# Nanobody substitutions at the interface with a ClpX-type ZB domain-containing protein

## The starting complex

The starting design is a 124-residue nanobody (VHH) modelled against a largely helical surface of a ClpX-type ZB domain-containing protein. All structures and binding outcomes here are predictions from a computer model, not measurements.

Target sequence: MASKRYSGICSGCGKKSDKLTPYLGMLLCEECLKEVEELGIKLAKAIGKVFGVEEERAVEIYRESVKEVTKLYEKYIVDEKKDVG

Starting nanobody: QVQLQESGGGLVQAGGSLRLSCAASEHTVSIMLSGWFRQAPGKEREFVAAITRSGSSTYYADSVKGRFTISRDNAKRTQYLQMSSLKPEDTAVYYCAAVTIGVLRGLLFFEIYWGQGTQVTVSS

The two are predicted to dock like this:
């Protein structure tokens, strides 16, 4: 959470903000981030049951995957800016 | 749409080894976890092993720990299950699986893709 903050339109609620946090391929305000994270954790636990993975482990996998995927989206955005100039 | 294709199944003697492969039709940034399941006749499909997209974390069912190793080669879009010290109770159809996470206007959705399965038979 103490990482980069962005300005723009929140992907969740559509409101302008200067405190957006990257989350997967989204930019989210603090309120939407909490809601999306909570939903994501619930979904991850359900998927974990299909995979036979304990709930705590499923949440850990989810959070690690979110970090990795978010970094890839941010890297892509940065590379696009460098190419465009 | 990710399509998964398993290979490497077959008949092997108890104590032997076998390497399963699972090729994906494409890699996307949305794959978060992939792995293997198995299903013996008359039993429910059960988890065997999983690996994160980066390969940084691996997970195993207790019944296969120390005998099976999951790995991936992202350049080949392929994940592997190295099976060693095989036992008759490892006999099953083995399925490759991948979990993707997608986003559309703040809505999360998960998808699970399954391969068609490959038979592994371990004889005594």
């Amino acid at each position: 959470m103490a990482s980069k903050r962005y300005s723009g339109i929140c992907s969740g609620c559509g409101k302008k903000s200067d405190k957006l946090t990257p989350y997967l391929g989204m930019l989210l305000c603090e309120e939407c981030l909490k809601e999306v994270e909570e939903l994501g954790i619930k979904l991850a636990k359900a998927i974990g049951k299909v995979f036979g993975v304990e709930e705590e482990r499923a949440v850990e996998i989810y959070r690690e995957s979110v970090k990795e995927v978010t970094k890839l989206y941010e890297k892509y955005i940065v590379d696009e800016k460098k190419d465009v100039g | 749409q990710v399509q998964l294709q398993e290979s490497g199944g077959g008949l092997v003697q108890a104590g032997g080894s076998l390497r399963l492969s699972c090729a994906a039709s494409e890699h996307t940034v949305s794959i978060m976890l992939s792995g293997w399941f198995r299903q013996a006749p008359g039993k429910e499909r059960e988890f065997v092993a999983a690996i994160t997209r980066s390969g940084s974390s691996t997970y195993y069912a207790d019944s296969v720990k120390g005998r099976f190793t999951i790995s991936r080669d992202n350049a080949k879009r392929t994940q592997y299950l190295q099976m060693s010290s095989l036992k008759p109770e490892d006999t099953a159809v083995y399925y490759c699986a991948a979990v993707t996470i997608g986003v559309l206007r703040g809505l999360l959705f998960f998808e699970i893709y399954w391969g068609q399965g490959t038979q592994v038979t371990v004889s005594s």

Residues are numbered sequentially along each chain, not by an antibody scheme. Binder L33, F37, F47, V99 and I112 surround target F51, while binder M32, I101 and F110 meet target Y62. CDR3 extends to target L24 and M26, and CDR1 to target L72 and Y73. In CDR2, Y59 lies against target R57 and I61, and S57 hydrogen-bonds to target E64.

Each mutant is built on, and compared with, the best design so far, called the incumbent. Substitutions are always in the binder.

## The surface around target F51 and Y62

Introducing A97G/V99L in CDR3 gives looser predicted binding. In the incumbent, binder V99 sits against target I47 and F51, and A97 grazes F51. The mutant has no reliable placement, so its contacts are unknown. Leucine may fit the valine's space poorly, or glycine may loosen the base of the loop. Neither is retained.

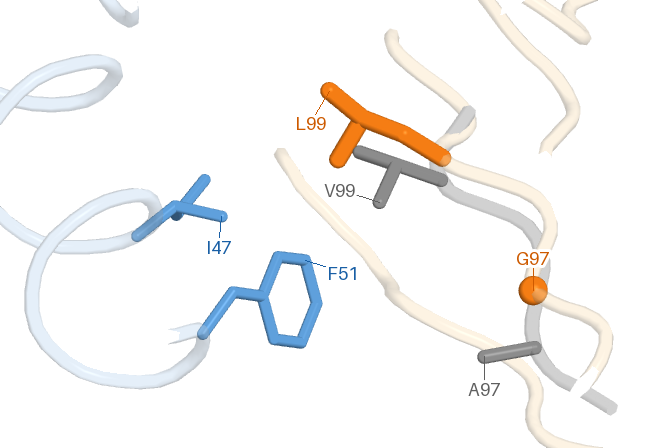
V99L and A97G beside target I47 and F51, with old side chains in gray, new ones in orange and target residues in blue. Dashes in these pictures mark polar contacts in a single prediction; some don't hold up in repeat predictions, and the text doesn't count them.

The predicted affinity of the CDR1 mutant M32F comes out about even with the incumbent's. Methionine contacts target Y62 and S65, with a backbone hydrogen bond to S65. Phenylalanine gives up S65 and lies among target A44, I47, I61 and Y62, while binder F47 gains target G52 and binder A50 gains target F51. The added nonpolar packing may just offset the lost bond. The starting design stays.

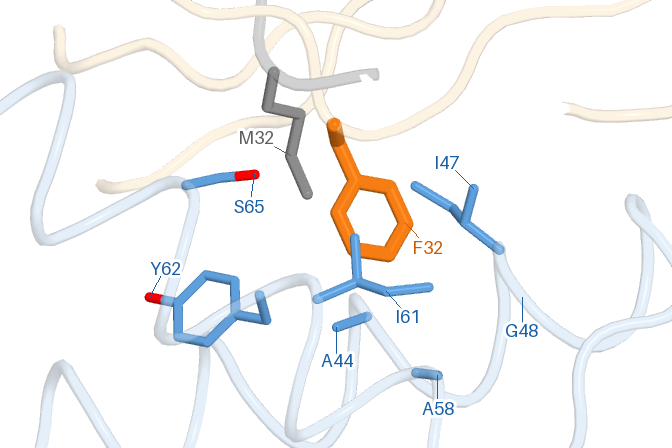
M32F among target A44, I47, I61, Y62 and S65.

With L33K in CDR1, the nanobody is expected to be a looser partner for the target. Leucine rests on target F51 and I61, and the lysine mutant cannot be positioned with confidence. The likely cost is burying a charge between nonpolar side chains, and L33 is kept.

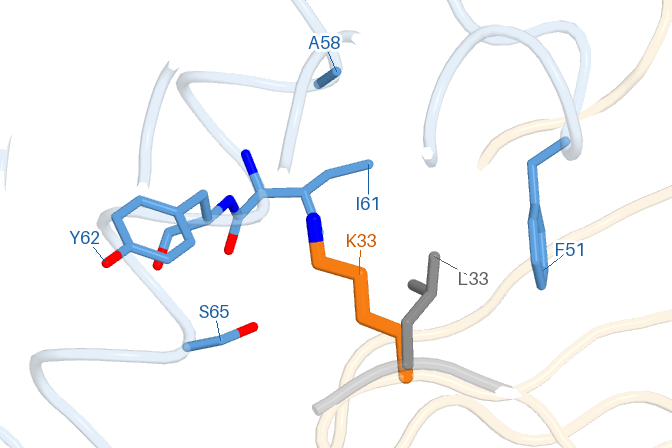
L33K, laid onto the earlier design's pose, near target F51, I61 and Y62.

Carrying L33S/Y59E, the modelled complex appears less stable than the incumbent, and the pair is dropped. Binder L33 and Y59 both cover target I61, and also reach target F51 and R57, respectively. Glutamate could in principle pair with that arginine, but no dependable pose emerges. Both substitutions remove nonpolar surface, and their effects cannot be separated.

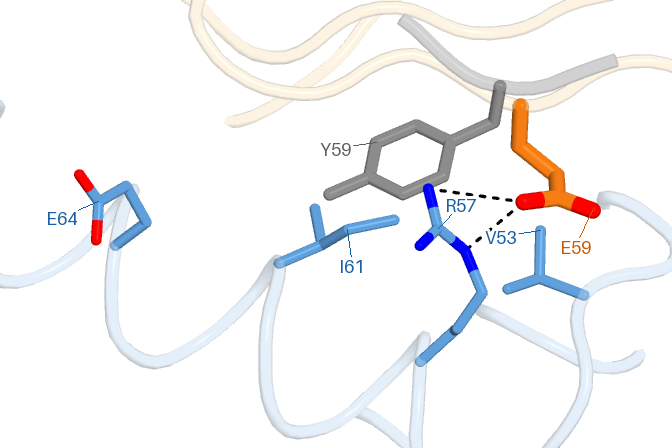
Y59E near target V53, R57, I61 and E64.

The M32F/L108I change increases predicted affinity, and this mutant becomes the incumbent. F32 makes the same contacts as before. In CDR3, L108 only skims target L24, V36, G40, L43 and Y62, whereas isoleucine settles against L24 and V36. Binder F47 again gains target G52, and binder V29 loses target Y73. Since M32F alone is neutral, the gain points to a better fit of the β-branched isoleucine, at least alongside F32.

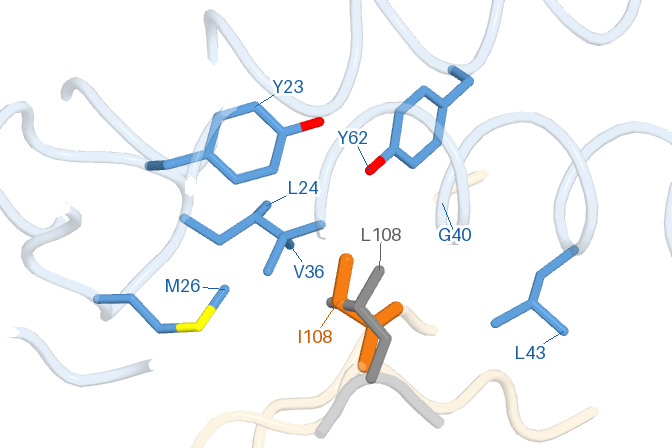
L108I near target L24, V36, G40, L43 and Y62.

## CDR2 and the neighbouring loops

Introducing R53F/A97M/V103I gives much looser predicted binding, and the mutant is discarded. Binder R53 lies at the edge of the site near target E68 and L72, A97 just reaches target F51, and V103 contacts target L24 and M26. Extra bulk at 97 or 103 could crowd the interface, but without a credible pose no single cause can be assigned.

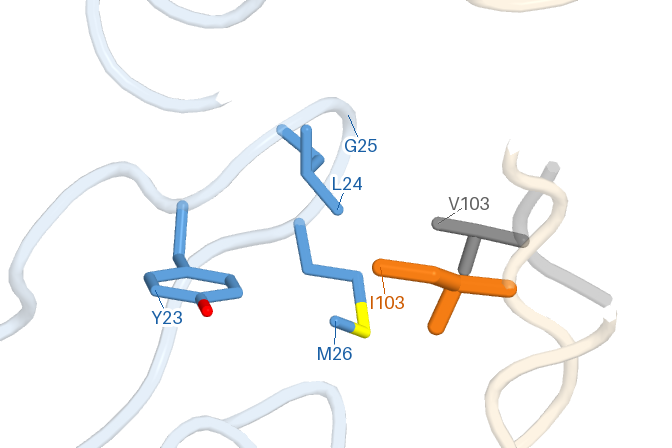
V103I beside target Y23, L24, G25 and M26.

In predicted affinity, T52R/R105T comes out behind the incumbent and is set aside. T52, in CDR2, rests on target I61, while R105, in CDR3, only brushes target S11. The mutant's placement is uncertain. Position 52 has the firmer contact to lose, although this pair alone cannot establish which substitution matters.

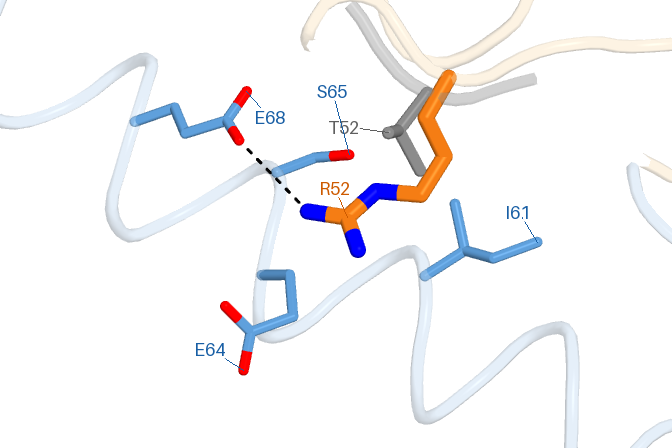
T52R near target I61, E64, S65 and E68.

With T52I/R53H/S56H, all in CDR2, the target is expected to find the nanobody a looser partner. Of the original residues, T52 contacts target I61, R53 is marginal and S56 makes no consistent contact. Isoleucine might seem suited to target I61, yet the model finds no convincing arrangement for this combination, and the earlier contacts do not show why. The incumbent is unchanged.

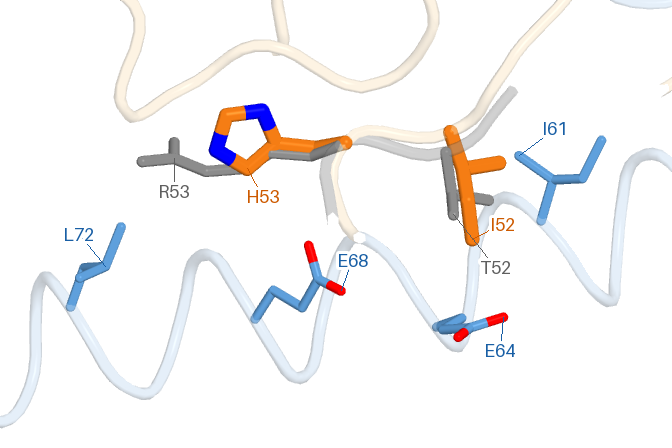
T52I and R53H near target I61, E64, E68 and L72.

Carrying F32V/Y59R/I112Y, the modelled complex appears far less stable, and no trustworthy pose remains. Valine is probably too short to span target A44, I47, I61 and Y62 as binder F32 does. Arginine at 59 would bring a like charge toward target R57, and tyrosine at 112 adds bulk where isoleucine meets target I47. Any of these could contribute, and none is carried forward.

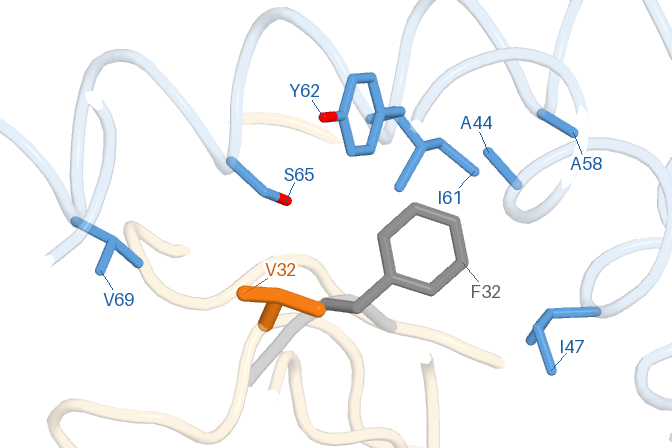
F32V among target A44, I47, I61 and Y62.

On its own, T52R decreases predicted affinity, again leaving the binding geometry unresolved. It is therefore enough to produce a loss without R105T. A long, charged side chain seems a poor replacement for the compact threonine against target I61, and T52 stays.

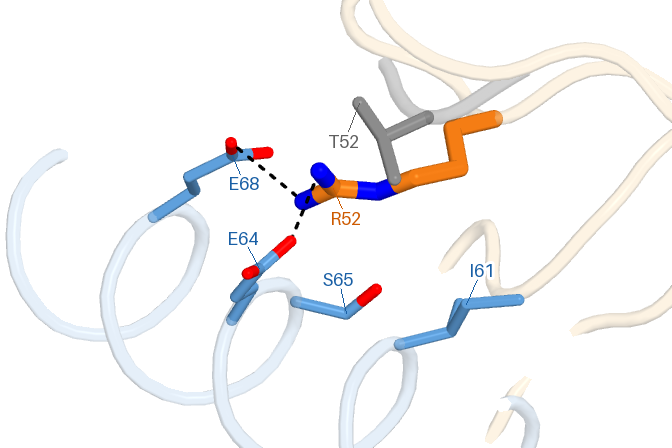
T52R as a single substitution near target I61, E64, S65 and E68.

Introducing R53K gives much tighter predicted binding. Arginine makes only glancing contact with target E68 and L72, and lysine makes no lasting contact at all. The one gain is elsewhere, where binder I108 closes onto target G40. These contacts do not account for so large an effect, though a slimmer side chain of the same charge may let the loops seat differently. This mutant becomes the incumbent.

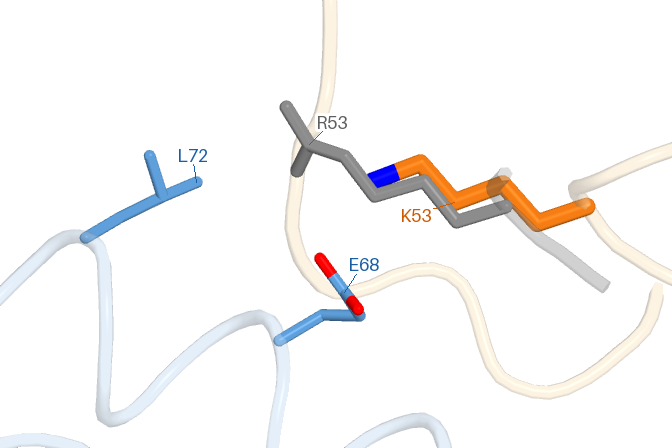
R53K near target E68 and L72.

The predicted affinity of T52R/S56R comes out far behind that of the new incumbent. Binder R52 keeps the threonine's contact with target I61 and forms a salt bridge to target E64, but also comes close to positively charged target R57. Position 56 stays clear of the target with either side chain, and binder S57 loses a hydrogen bond it has been making to target R57. Repulsion may outweigh the salt bridge, which would fit the earlier T52R results. The pair is rejected.

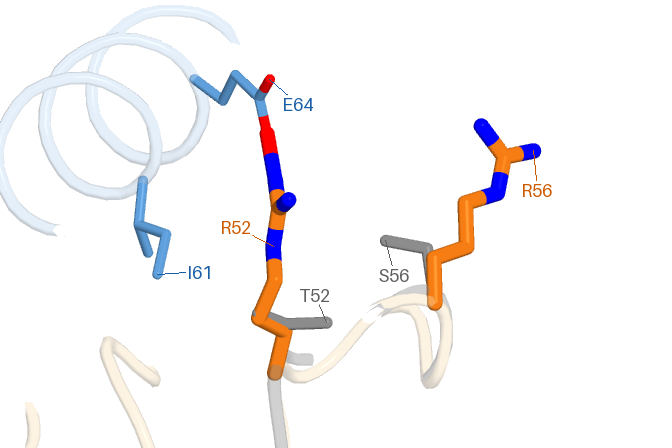
T52R and S56R near target I61 and E64.

## CDR1 and CDR3 along the target helices and loops

With S30Y/V103T/R105Y, the nanobody is expected to be a much looser partner, and the incumbent stands. Binder S30 scarcely reaches target V69, whereas tyrosine lies against target S65, E68 and V69. T103 keeps the valine's contacts with target L24 and M26 but brings a hydroxyl to these nonpolar residues, and Y105 loses the arginine's faint contact with target S11. Binder V29 also leaves target L72, and I108 leaves target G40. The new tyrosine contacts may come at the price of poorer seating elsewhere.

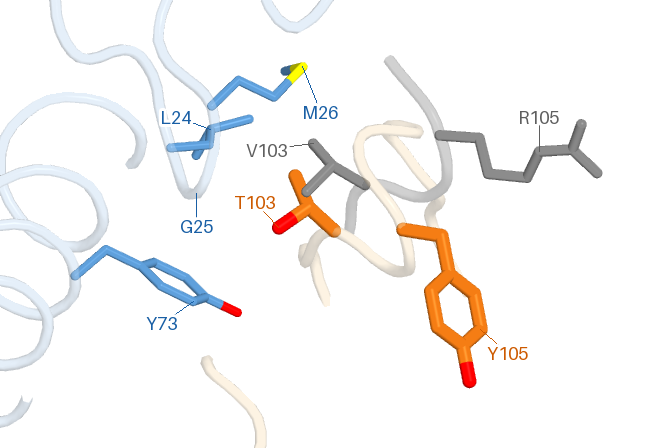
V103T and R105Y with target L24, G25, M26 and Y73.

Carrying G35N/V99A, the modelled complex appears far less stable and has no well-defined pose. Asparagine adds a polar side chain where binder G35 borders target F51, and alanine shortens the side chain that covers target I47 and F51. Both a larger and a smaller residue at 99 have now fared poorly, suggesting a close fit for valine, although neither is tested alone. G35 and V99 remain.

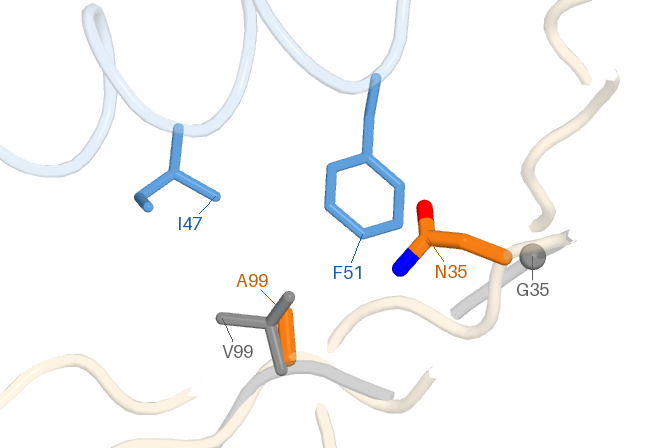
V99A and G35N, laid onto the earlier design's pose, beside target I47 and F51.

The V29I/I108F change sharply decreases predicted affinity and is not adopted. Position 29 contacts target L72 with either side chain. F108 keeps the isoleucine's contacts with target L24, V36 and G40 and adds target M26, which binder V103 then loses. The ring may displace its neighbour instead of filling empty space, though a contribution from V29I cannot be excluded.

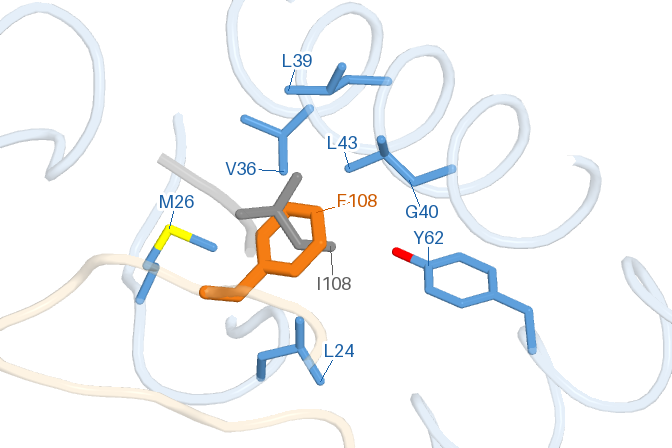
I108F among target L24, M26, V36, G40 and Y62.

Introducing V29P/I31T/T100L gives tighter predicted binding, and all three are kept. In CDR1, the valine's packing against target L72 gives way to light proline contact with target V69 and L72, while position 31 only grazes target S65 before and after. Position 100, in CDR3, has no persistent contact in either form. Direct contacts do not explain the gain. A change in loop shape or rigidity is plausible, but no one substitution can be credited.

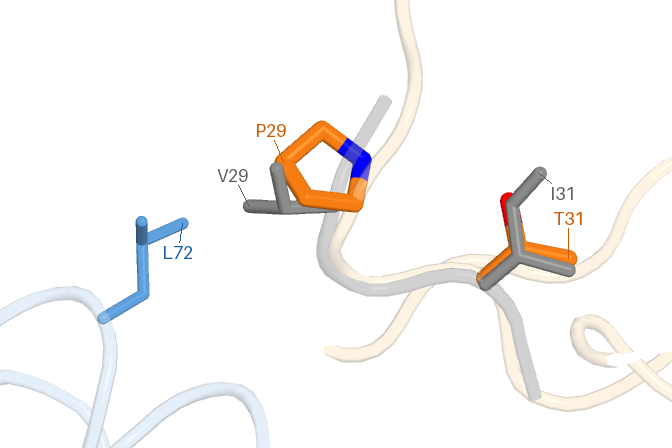
V29P and I31T near target L72.

## The resulting complex

The best design overall carries V29P/I31T/M32F/R53K/T100L/L108I. Its interface is modelled with confidence, and its predicted binding is far stronger than the starting design's.

Final nanobody: QVQLQESGGGLVQAGGSLRLSCAASEHTPSTFLSGWFRQAPGKEREFVAAITKSGSSTYYADSVKGRFTISRDNAKRTQYLQMSSLKPEDTAVYYCAAVLIGVLRGLIFFEIYWGQGTQVTVSS

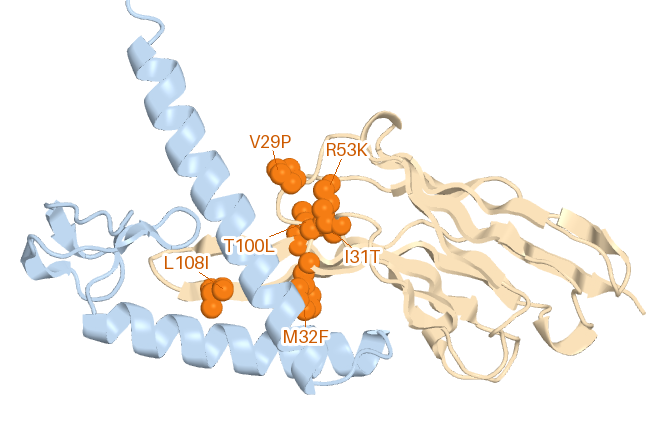
The whole final complex, with the target in pale blue, the binder in pale orange and side chains that differ from the start as orange spheres.

## What this target wants from a binder

The predictions favor close hydrophobic packing across neighbouring patches. Target F51 is enclosed by binder L33, F37, F47, A50 and V99, a mix of aromatic and aliphatic side chains. Target A44, I47 and Y62 are covered by the rings of binder F32 and F110, although methionine does about as well at 32 in the starting design. Toward target L24, M26 and V36, branched aliphatic residues are favored: binder I101, V103 and I108, the last also reaching target L39, G40 and Y62. Target I61 is met by a compact threonine at binder position 52 and by the ring of Y59, which also covers target V53 and R57.

Single substitutions argue against lysine at binder position 33 and arginine at 52. Combined substitutions suggest, less firmly, avoiding polar residues at 35 and 103, a charge at 59, a size change at 97 or 99, and an aromatic ring at 108. At the rim, the predictions favor lysine over arginine at 53, and P29, T31 and L100 as a set, even though these residues make little or no direct contact with the target.